# Side-chain substitutions in a nanobody against a NIPSNAP family protein

Our target is a NIPSNAP family protein from Actinoplanes.

Target sequence: MITCVVHYTIDPAQIPAFERFAHEWMRLVAAHGGIHHGYFLPAEGASDRAEALFSFDSLAAYEQYRTRFGVDPEFIAADRIRDESGCVLRYERTFMRPLLPPAA

Starting nanobody, numbered sequentially rather than by an antibody scheme: DVQLVESGGGLVQAGGSLRLSCAASGFTFSDYSMYWGRQAPGKGREWVSGISWGTGVKAYASSVKGRFTISRDNAKNTLYLQMNNLKPEDTALYYCVKDNDPYGMLMTRIDYFEYWGQGTQVTVSS

The predicted pose of the binder on its target:
Amino acid sequence: MITCVVHYTIDPAQIPAFERFAHEWMRLVAAHGGIHHGYFLPAEGASDRAEALFSFDSLAAYEQYRTRFGVDPEFIAADRIRDESGCVLRYERTFMRPLLPPAA
Amino acid sequence: DVQLVESGGGLVQAGGSLRLSCAASGFTFSDYSMYWGRQAPGKGREWVSGISWGTGVKAYASSVKGRFTISRDNAKNTLYLQMNNLKPEDTALYYCVKDNDPYGMLMTRIDYFEYWGQGTQVTVSS
Repeated sequence: MITCVVHYTIDPAQIPAFERFAHEWMRLVAAHGGIHHGYFLPAEGASDRAEALFSFDSLAAYEQYRTRFGVDPEFIAADRIRDESGCVLRYERTFMRPLLPPAA
Repeated sequence: DVQLVESGGGLVQAGGSLRLSCAASGFTFSDYSMYWGRQAPGKGREWVSGISWGTGVKAYASSVKGRFTISRDNAKNTLYLQMNNLKPEDTALYYCVKDNDPYGMLMTRIDYFEYWGQGTQVTVSS
């Protein structure tokens, strides 16, 4: 299993739009064979940083999943929320091996 | 190999117009967000405009909004920048810039991108 960690720099004035985008993406990742571990938004400290984590069985599975973004209407709609609002100033992706707590 | 070849620069009087083109090859053009950057003499590289891969959402620096229009033709693997009402302050080397990753989010910072063209010179005389 591989986890994608997305490190965001966001516009604090556009956090509501970022949240709408994030809600759609969590649902879409789950619908398309991934496990979304959540979005983590500013609370204390920096007002413009957010994190998202999601996992797939492998990098190959992630690459296959990513090919749907340009053709699936629901992914396109979610992308529009993010891009039209300008809520993401910058992002980085890092792929990591997960070490997660046992399910309860 | 990624190649980005800009054209359409030149000398133009203030108030004039130019249309820049960027011919792209070596990658699936339609999968990538694309950007225009510029570098004025003695200054750092500056983000000018971006266009998303999927939705075609366009973004502009405040200094060019209303005057410049970014567009793309995915069938021709070509990025465009229509520049109207040009000012001497627009004088710069203009670069075509490719996002590092496919299906990326549209960004307003370009300092982390690896793939830049050679640039095309735009000179605006007063």

Every structure and change in binding here is a computational prediction, not a measurement.

1. We begin with W53Q in the binder's CDR2 loop, plus Y103E and L106R in CDR3, and predicted affinity goes down. Two aromatics and a leucine become polar or charged, which may remove useful hydrophobic surface. But neither the starting nanobody nor this variant can be placed reliably on the target, so we have no contacts to check. The start remains our working design.

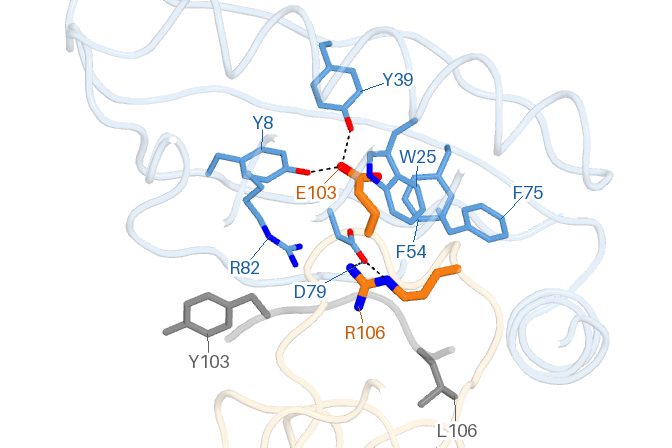
Y103E and L106R near target Y8, W25 and R82, with the old binder laid onto the new pose; old side chains are gray, new ones orange and target residues blue. Each close-up shows one of several predicted models, with close polar atoms joined by dashes; only those that persist from model to model count as bonds in the text.

2. T108I, in CDR3, is evaluated for its effect on binding, and the prediction is unfavorable. Isoleucine keeps threonine's branched shape and gives up its hydroxyl. With the binding geometry uncertain before and after, we can't say why that matters.

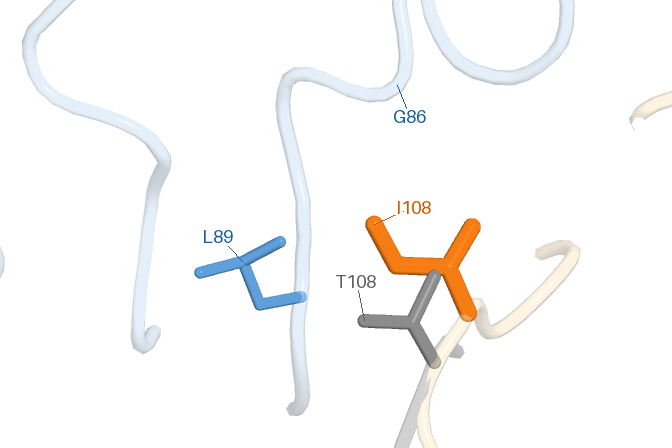
T108I beside target G86 and L89.

3. The change is V57P, in CDR2, and the modelled hold on the target is looser. Proline restricts the backbone and removes an amide hydrogen, which might distort the loop, though there is no dependable pose to show it.

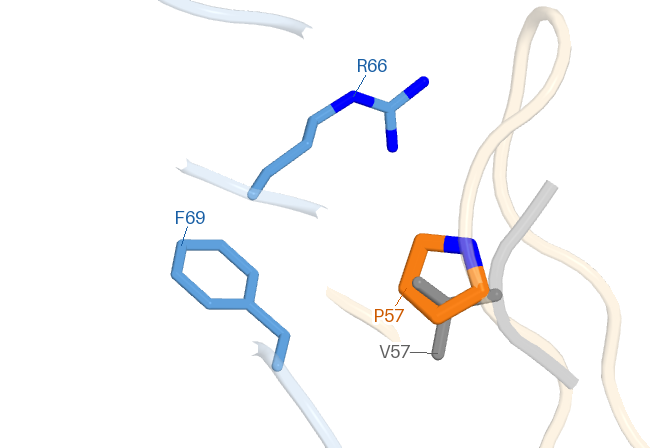
V57P near target R66 and F69, with the old binder laid onto the new pose.

4. The variant with P102D, Y103F and M105Y, set against the working design, is a weaker predicted binder. CDR3 trades a proline for an acid, loses one hydroxyl and gains a bulky ring. Its placement stays unresolved, and we can't separate the three effects.

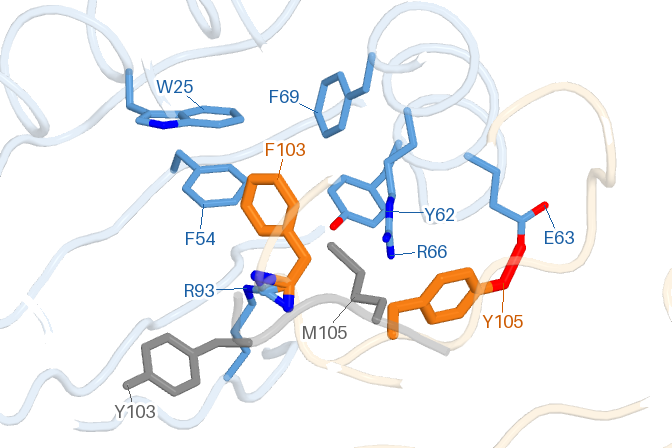
M105Y and Y103F near target F54, R66 and F69, with the old binder overlaid on the new pose.

5. Put simply, T55F, Y103F and G104D together are expected to make this binder stick less tightly. CDR2 gains an aromatic, while CDR3 loses a hydroxyl and swaps a flexible glycine for an acid. Again, no trustworthy contacts explain the result.

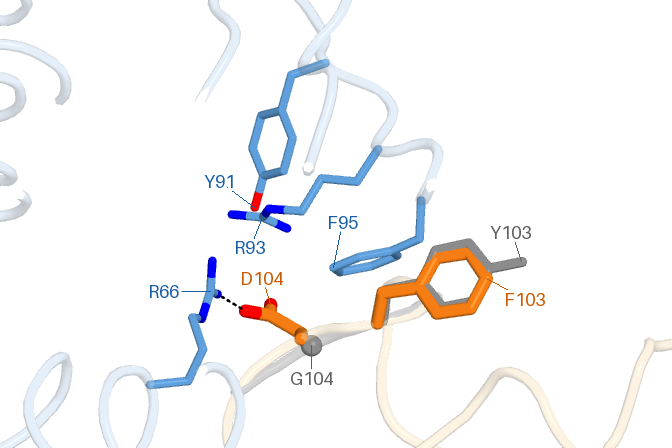
Y103F and G104D near target R66, Y91 and R93, with the old binder overlaid on the new pose.

6. With T55D, D99N and P102I, predicted affinity falls. These add a negative charge to CDR2 and remove one from CDR3, along with a proline. The complex remains ill defined, and no single substitution can take the blame.

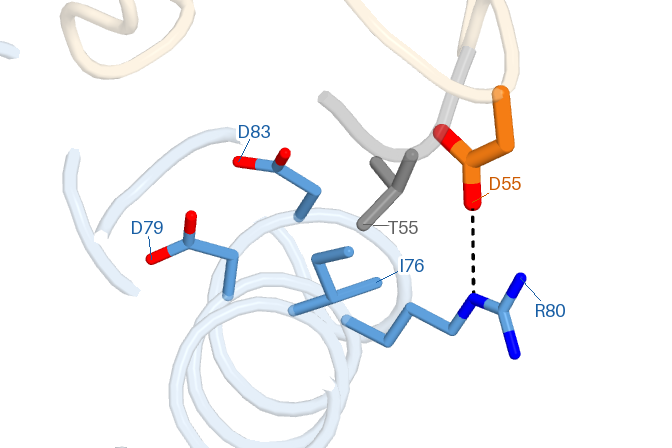
T55D beside target D79, R80 and D83.

7. We evaluate G104Q alone, and the computed call is unfavorable. Glycine fits tight spaces and allows backbone turns that other residues resist, so CDR3 may need it, although we have no settled pose to confirm that. The working design is still the starting sequence.

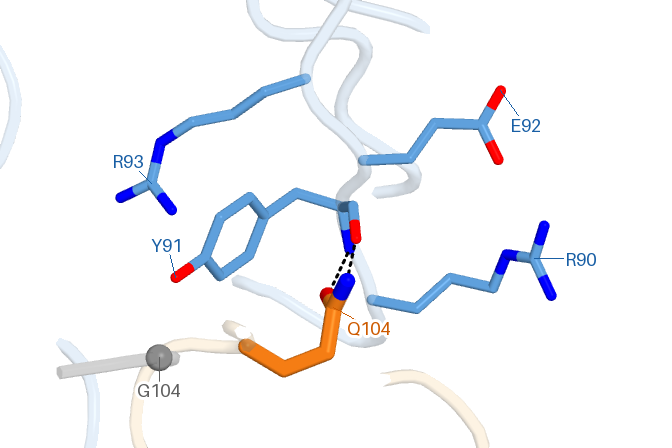
G104Q beside target R90, Y91 and R93.

8. Now the change is D101E, in CDR3, and the predicted hold is tighter. For the first time, the nanobody has a well-defined position on the target. Its E101 forms a salt bridge with target R93, and both rests against and hydrogen-bonds to target Y91. Glutamate carries the same charge as aspartate but is one methylene longer, so the likely benefit is reach. E101 enters the working design.

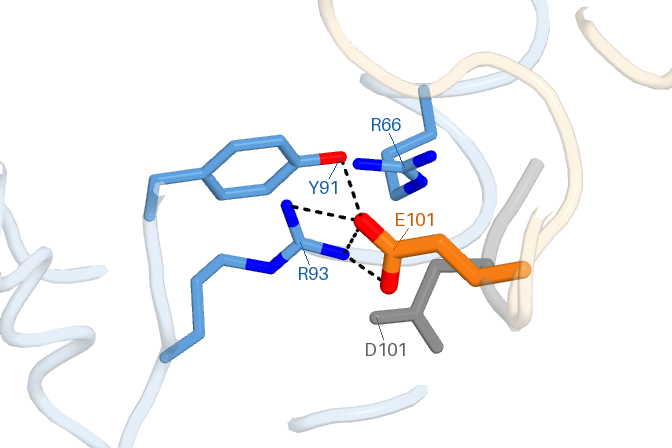
D101E with target R66, Y91 and R93.

9. The M107V variant, compared with the working design, is a stronger predicted binder. In CDR3, methionine lies against L89, R90 and Y91 of a target strand, while valine touches only R90 and Y91. Binder D111 gains a salt bridge to target R90, and binder R109 settles against that arginine despite their like charges. Binder T55 loses a backbone hydrogen bond to target R80. Plausibly, the compact valine lets the surrounding loop fit the strand better. We carry V107 forward.

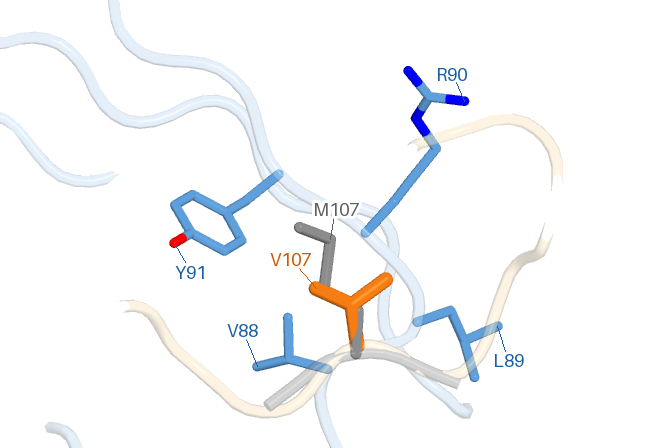
M107V along target V88, L89, R90 and Y91.

10. In plain terms, S52Y is predicted to make the binder stick far less tightly. This CDR2 serine only grazes D83 on a target helix, and with tyrosine the reliable pose disappears. A light contact doesn't guarantee spare room, and the ring is probably too large. We keep serine.

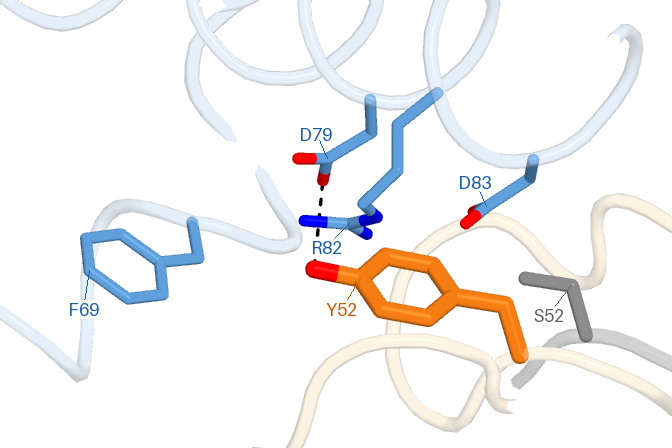
S52Y near target F69, D79, R82 and D83.

11. Predicted affinity for the Y112Q variant stays about the same. This CDR3 tyrosine leans on target R90 and Y91, whereas glutamine keeps only R90. Binder M105 and R109 also lose their packing against target V88 and R90, respectively. In return, binder T55 hydrogen-bonds to target R80 and D83, and binder V107 reaches target L89. The gains and losses seem to cancel, and Y112 stays.

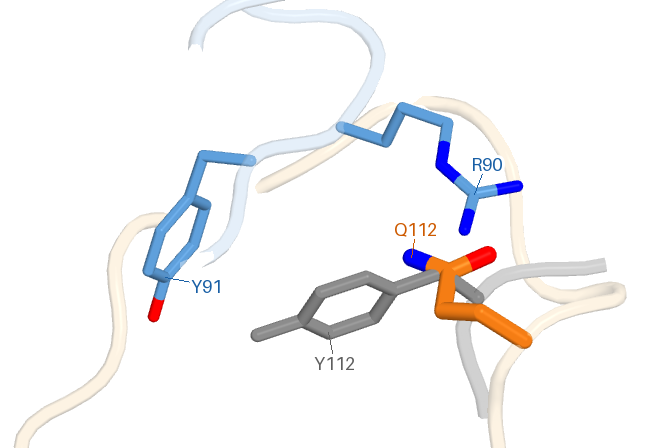
Y112Q beside target R90 and Y91.

12. We assess L106Y, in CDR3, and the prediction is unfavorable. Both side chains sit against target D83, but the backbone hydrogen bond from this position to D83 is lost, as is the contact of binder M105 with target V88. Binder T55 gains hydrogen bonds to target R80 and D83, apparently without making up the difference. Leucine remains in the working design.

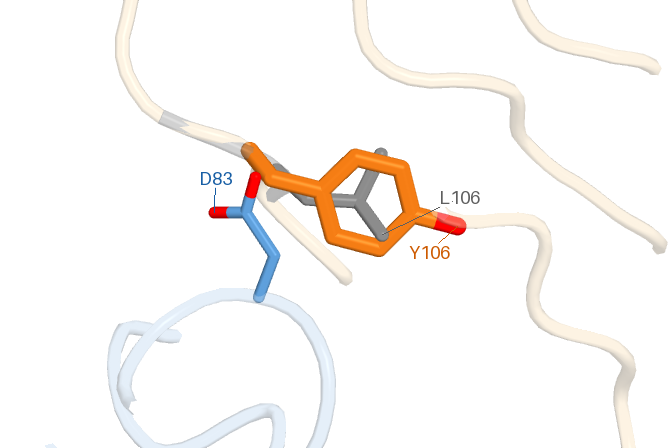
L106Y beside target D83.

13. The substitution is E101K, and the modelled hold is far looser. Glutamate engages target Y91 and R93, whereas with lysine the nanobody can no longer be placed with confidence. The natural inference is that a positive charge beside R93 replaces attraction with repulsion. Together with the aspartate result, this suggests that both charge and length matter, and E101 stays.

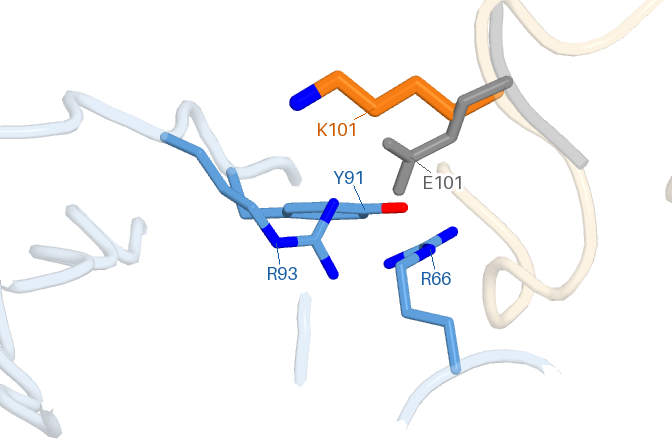
E101K near target R66, Y91 and R93, with the variant laid onto the earlier design's pose.

14. The variant carrying P102R, M105Q and L106F, set against the working design, is computed to be a stronger binder. R102 keeps the proline's backbone hydrogen bond to target R66. Q105 retains methionine's packing against target Y8, R82 and Y91 and its backbone bond to Y91, and trades contact with V88 for a hydrogen bond to Y8. F106 still lies against target D83 but lacks leucine's backbone bond. Elsewhere, binder T55 gains hydrogen bonds to target R80 and D83, and binder T108 pairs backbone to backbone with target V88. Glutamine's amide looks well suited to a tyrosine hydroxyl, but we can't assign credit within the group. All three join the working design.

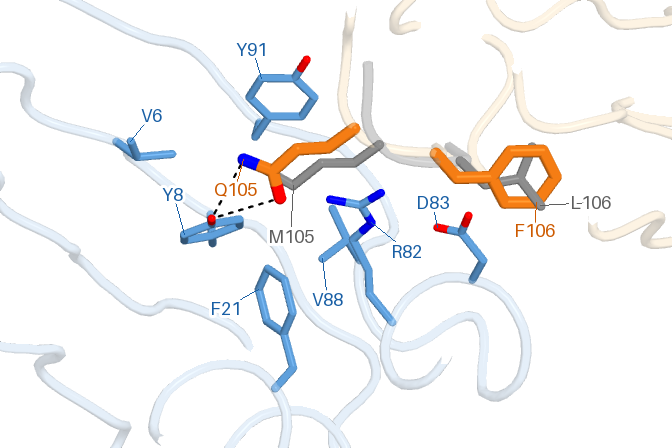
M105Q and L106F among target Y8, R82, D83, V88 and Y91.

15. Simply put, G104L is expected to make the binder stick much less tightly. Glycine just brushes target Y91, and leucine leaves no dependable pose. Glutamine also fares worse here, so limited space or a need for glycine's backbone freedom would fit both results. We retain G104.

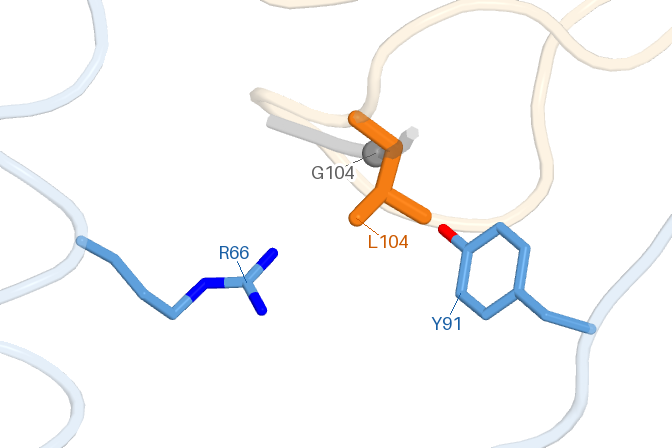
G104L near target R66 and Y91, with the variant overlaid on the earlier design's pose.

16. For the variant with S52F, Y103L and F106M, predicted affinity drops sharply. In the working design, binder S52 hydrogen-bonds to target D83, binder F106 rests on the same residue, and binder Y103 lies against target R66. The variant's placement is uncertain. Given S52Y, we can suspect the ring at position 52, though the other substitutions may contribute. None is kept.

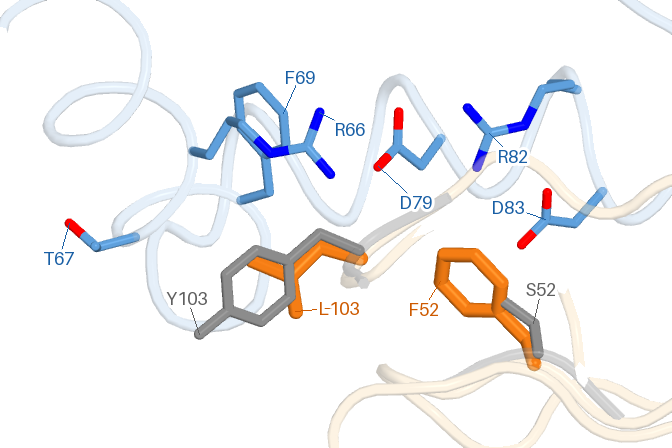
Y103L and S52F near target R66, F69 and D83, with the variant overlaid on the earlier design's pose.

17. V107I is evaluated next, and the computed call is unfavorable. Isoleucine keeps valine's contacts with target R90 and Y91 and adds L89. However, backbone hydrogen bonds are lost between binder T108 and target V88, and between binder D111 and target R90. As with methionine, the extra bulk may keep the loop from seating well along the strand. Valine stays.

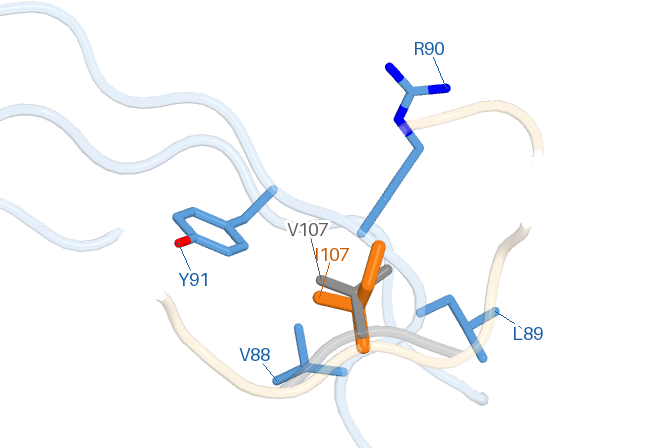
V107I along target V88, L89, R90 and Y91.

18. The change is Q105I, and the predicted hold is looser. Isoleucine preserves the packing and the backbone bond to target Y91, and even adds contact with target V88, but its side chain can't hydrogen-bond to target Y8. Binder D111 also loses its salt bridge and backbone bond to target R90, and binder Y112 comes away from target Y91. This position seems to prefer an unbranched side chain with a polar tip, and we keep glutamine.

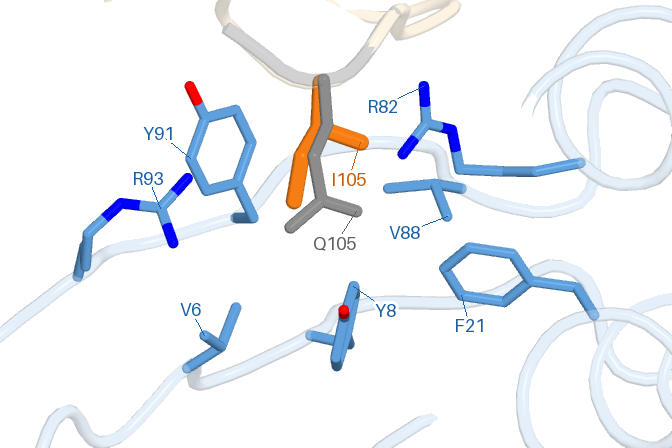
Q105I among target Y8, R82, V88 and Y91.

The best design overall is variant 14, which carries D101E, P102R, M105Q, L106F and M107V. It has a confidently modelled interface and is predicted to bind far better than the start.

Final sequence: DVQLVESGGGLVQAGGSLRLSCAASGFTFSDYSMYWGRQAPGKGREWVSGISWGTGVKAYASSVKGRFTISRDNAKNTLYLQMNNLKPEDTALYYCVKDNERYGQFVTRIDYFEYWGQGTQVTVSS

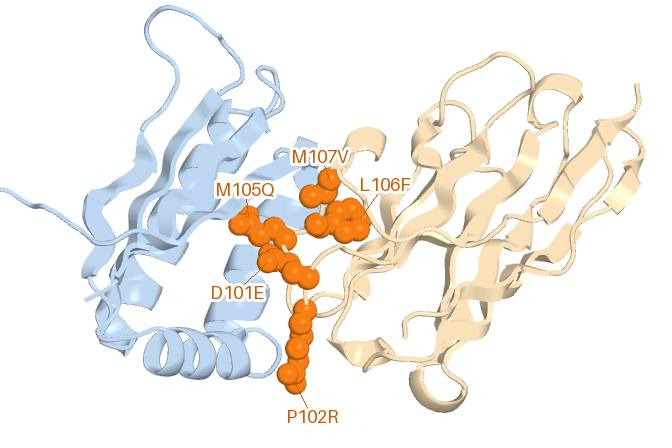
The final complex, with the target pale blue, the binder pale orange and the side chains that differ from the start as orange spheres.

So what does this target want? The predictions favor a CDR3 that lies along target residues V88 to R93, with binder T108 and R109 pairing backbone to backbone and binder D111 forming a salt bridge to target R90. The clearest side-chain preferences are glutamate at binder position 101, long enough to reach target Y91 and R93, glycine at 104, glutamine at 105 to bond with target Y8, and compact valine at 107. Binder R102 and F106 are supported only as part of a group, and position 112 tolerates glutamine.

On the target's helical side, the favored design surrounds target D83 with the binder's small, hydrogen-bonding S52 and T55 and its hydrophobic V57 and F106. Nearby, the binder's aromatic W53 and Y103 rest on target F69 and R66, respectively.

The predictions disfavor a ring at binder position 52, a shorter acid or a positive charge at 101, and added bulk at 104. They also argue against buying extra hydrophobic contact at 105 or 107 at the cost of hydrogen bonds to the target's strands.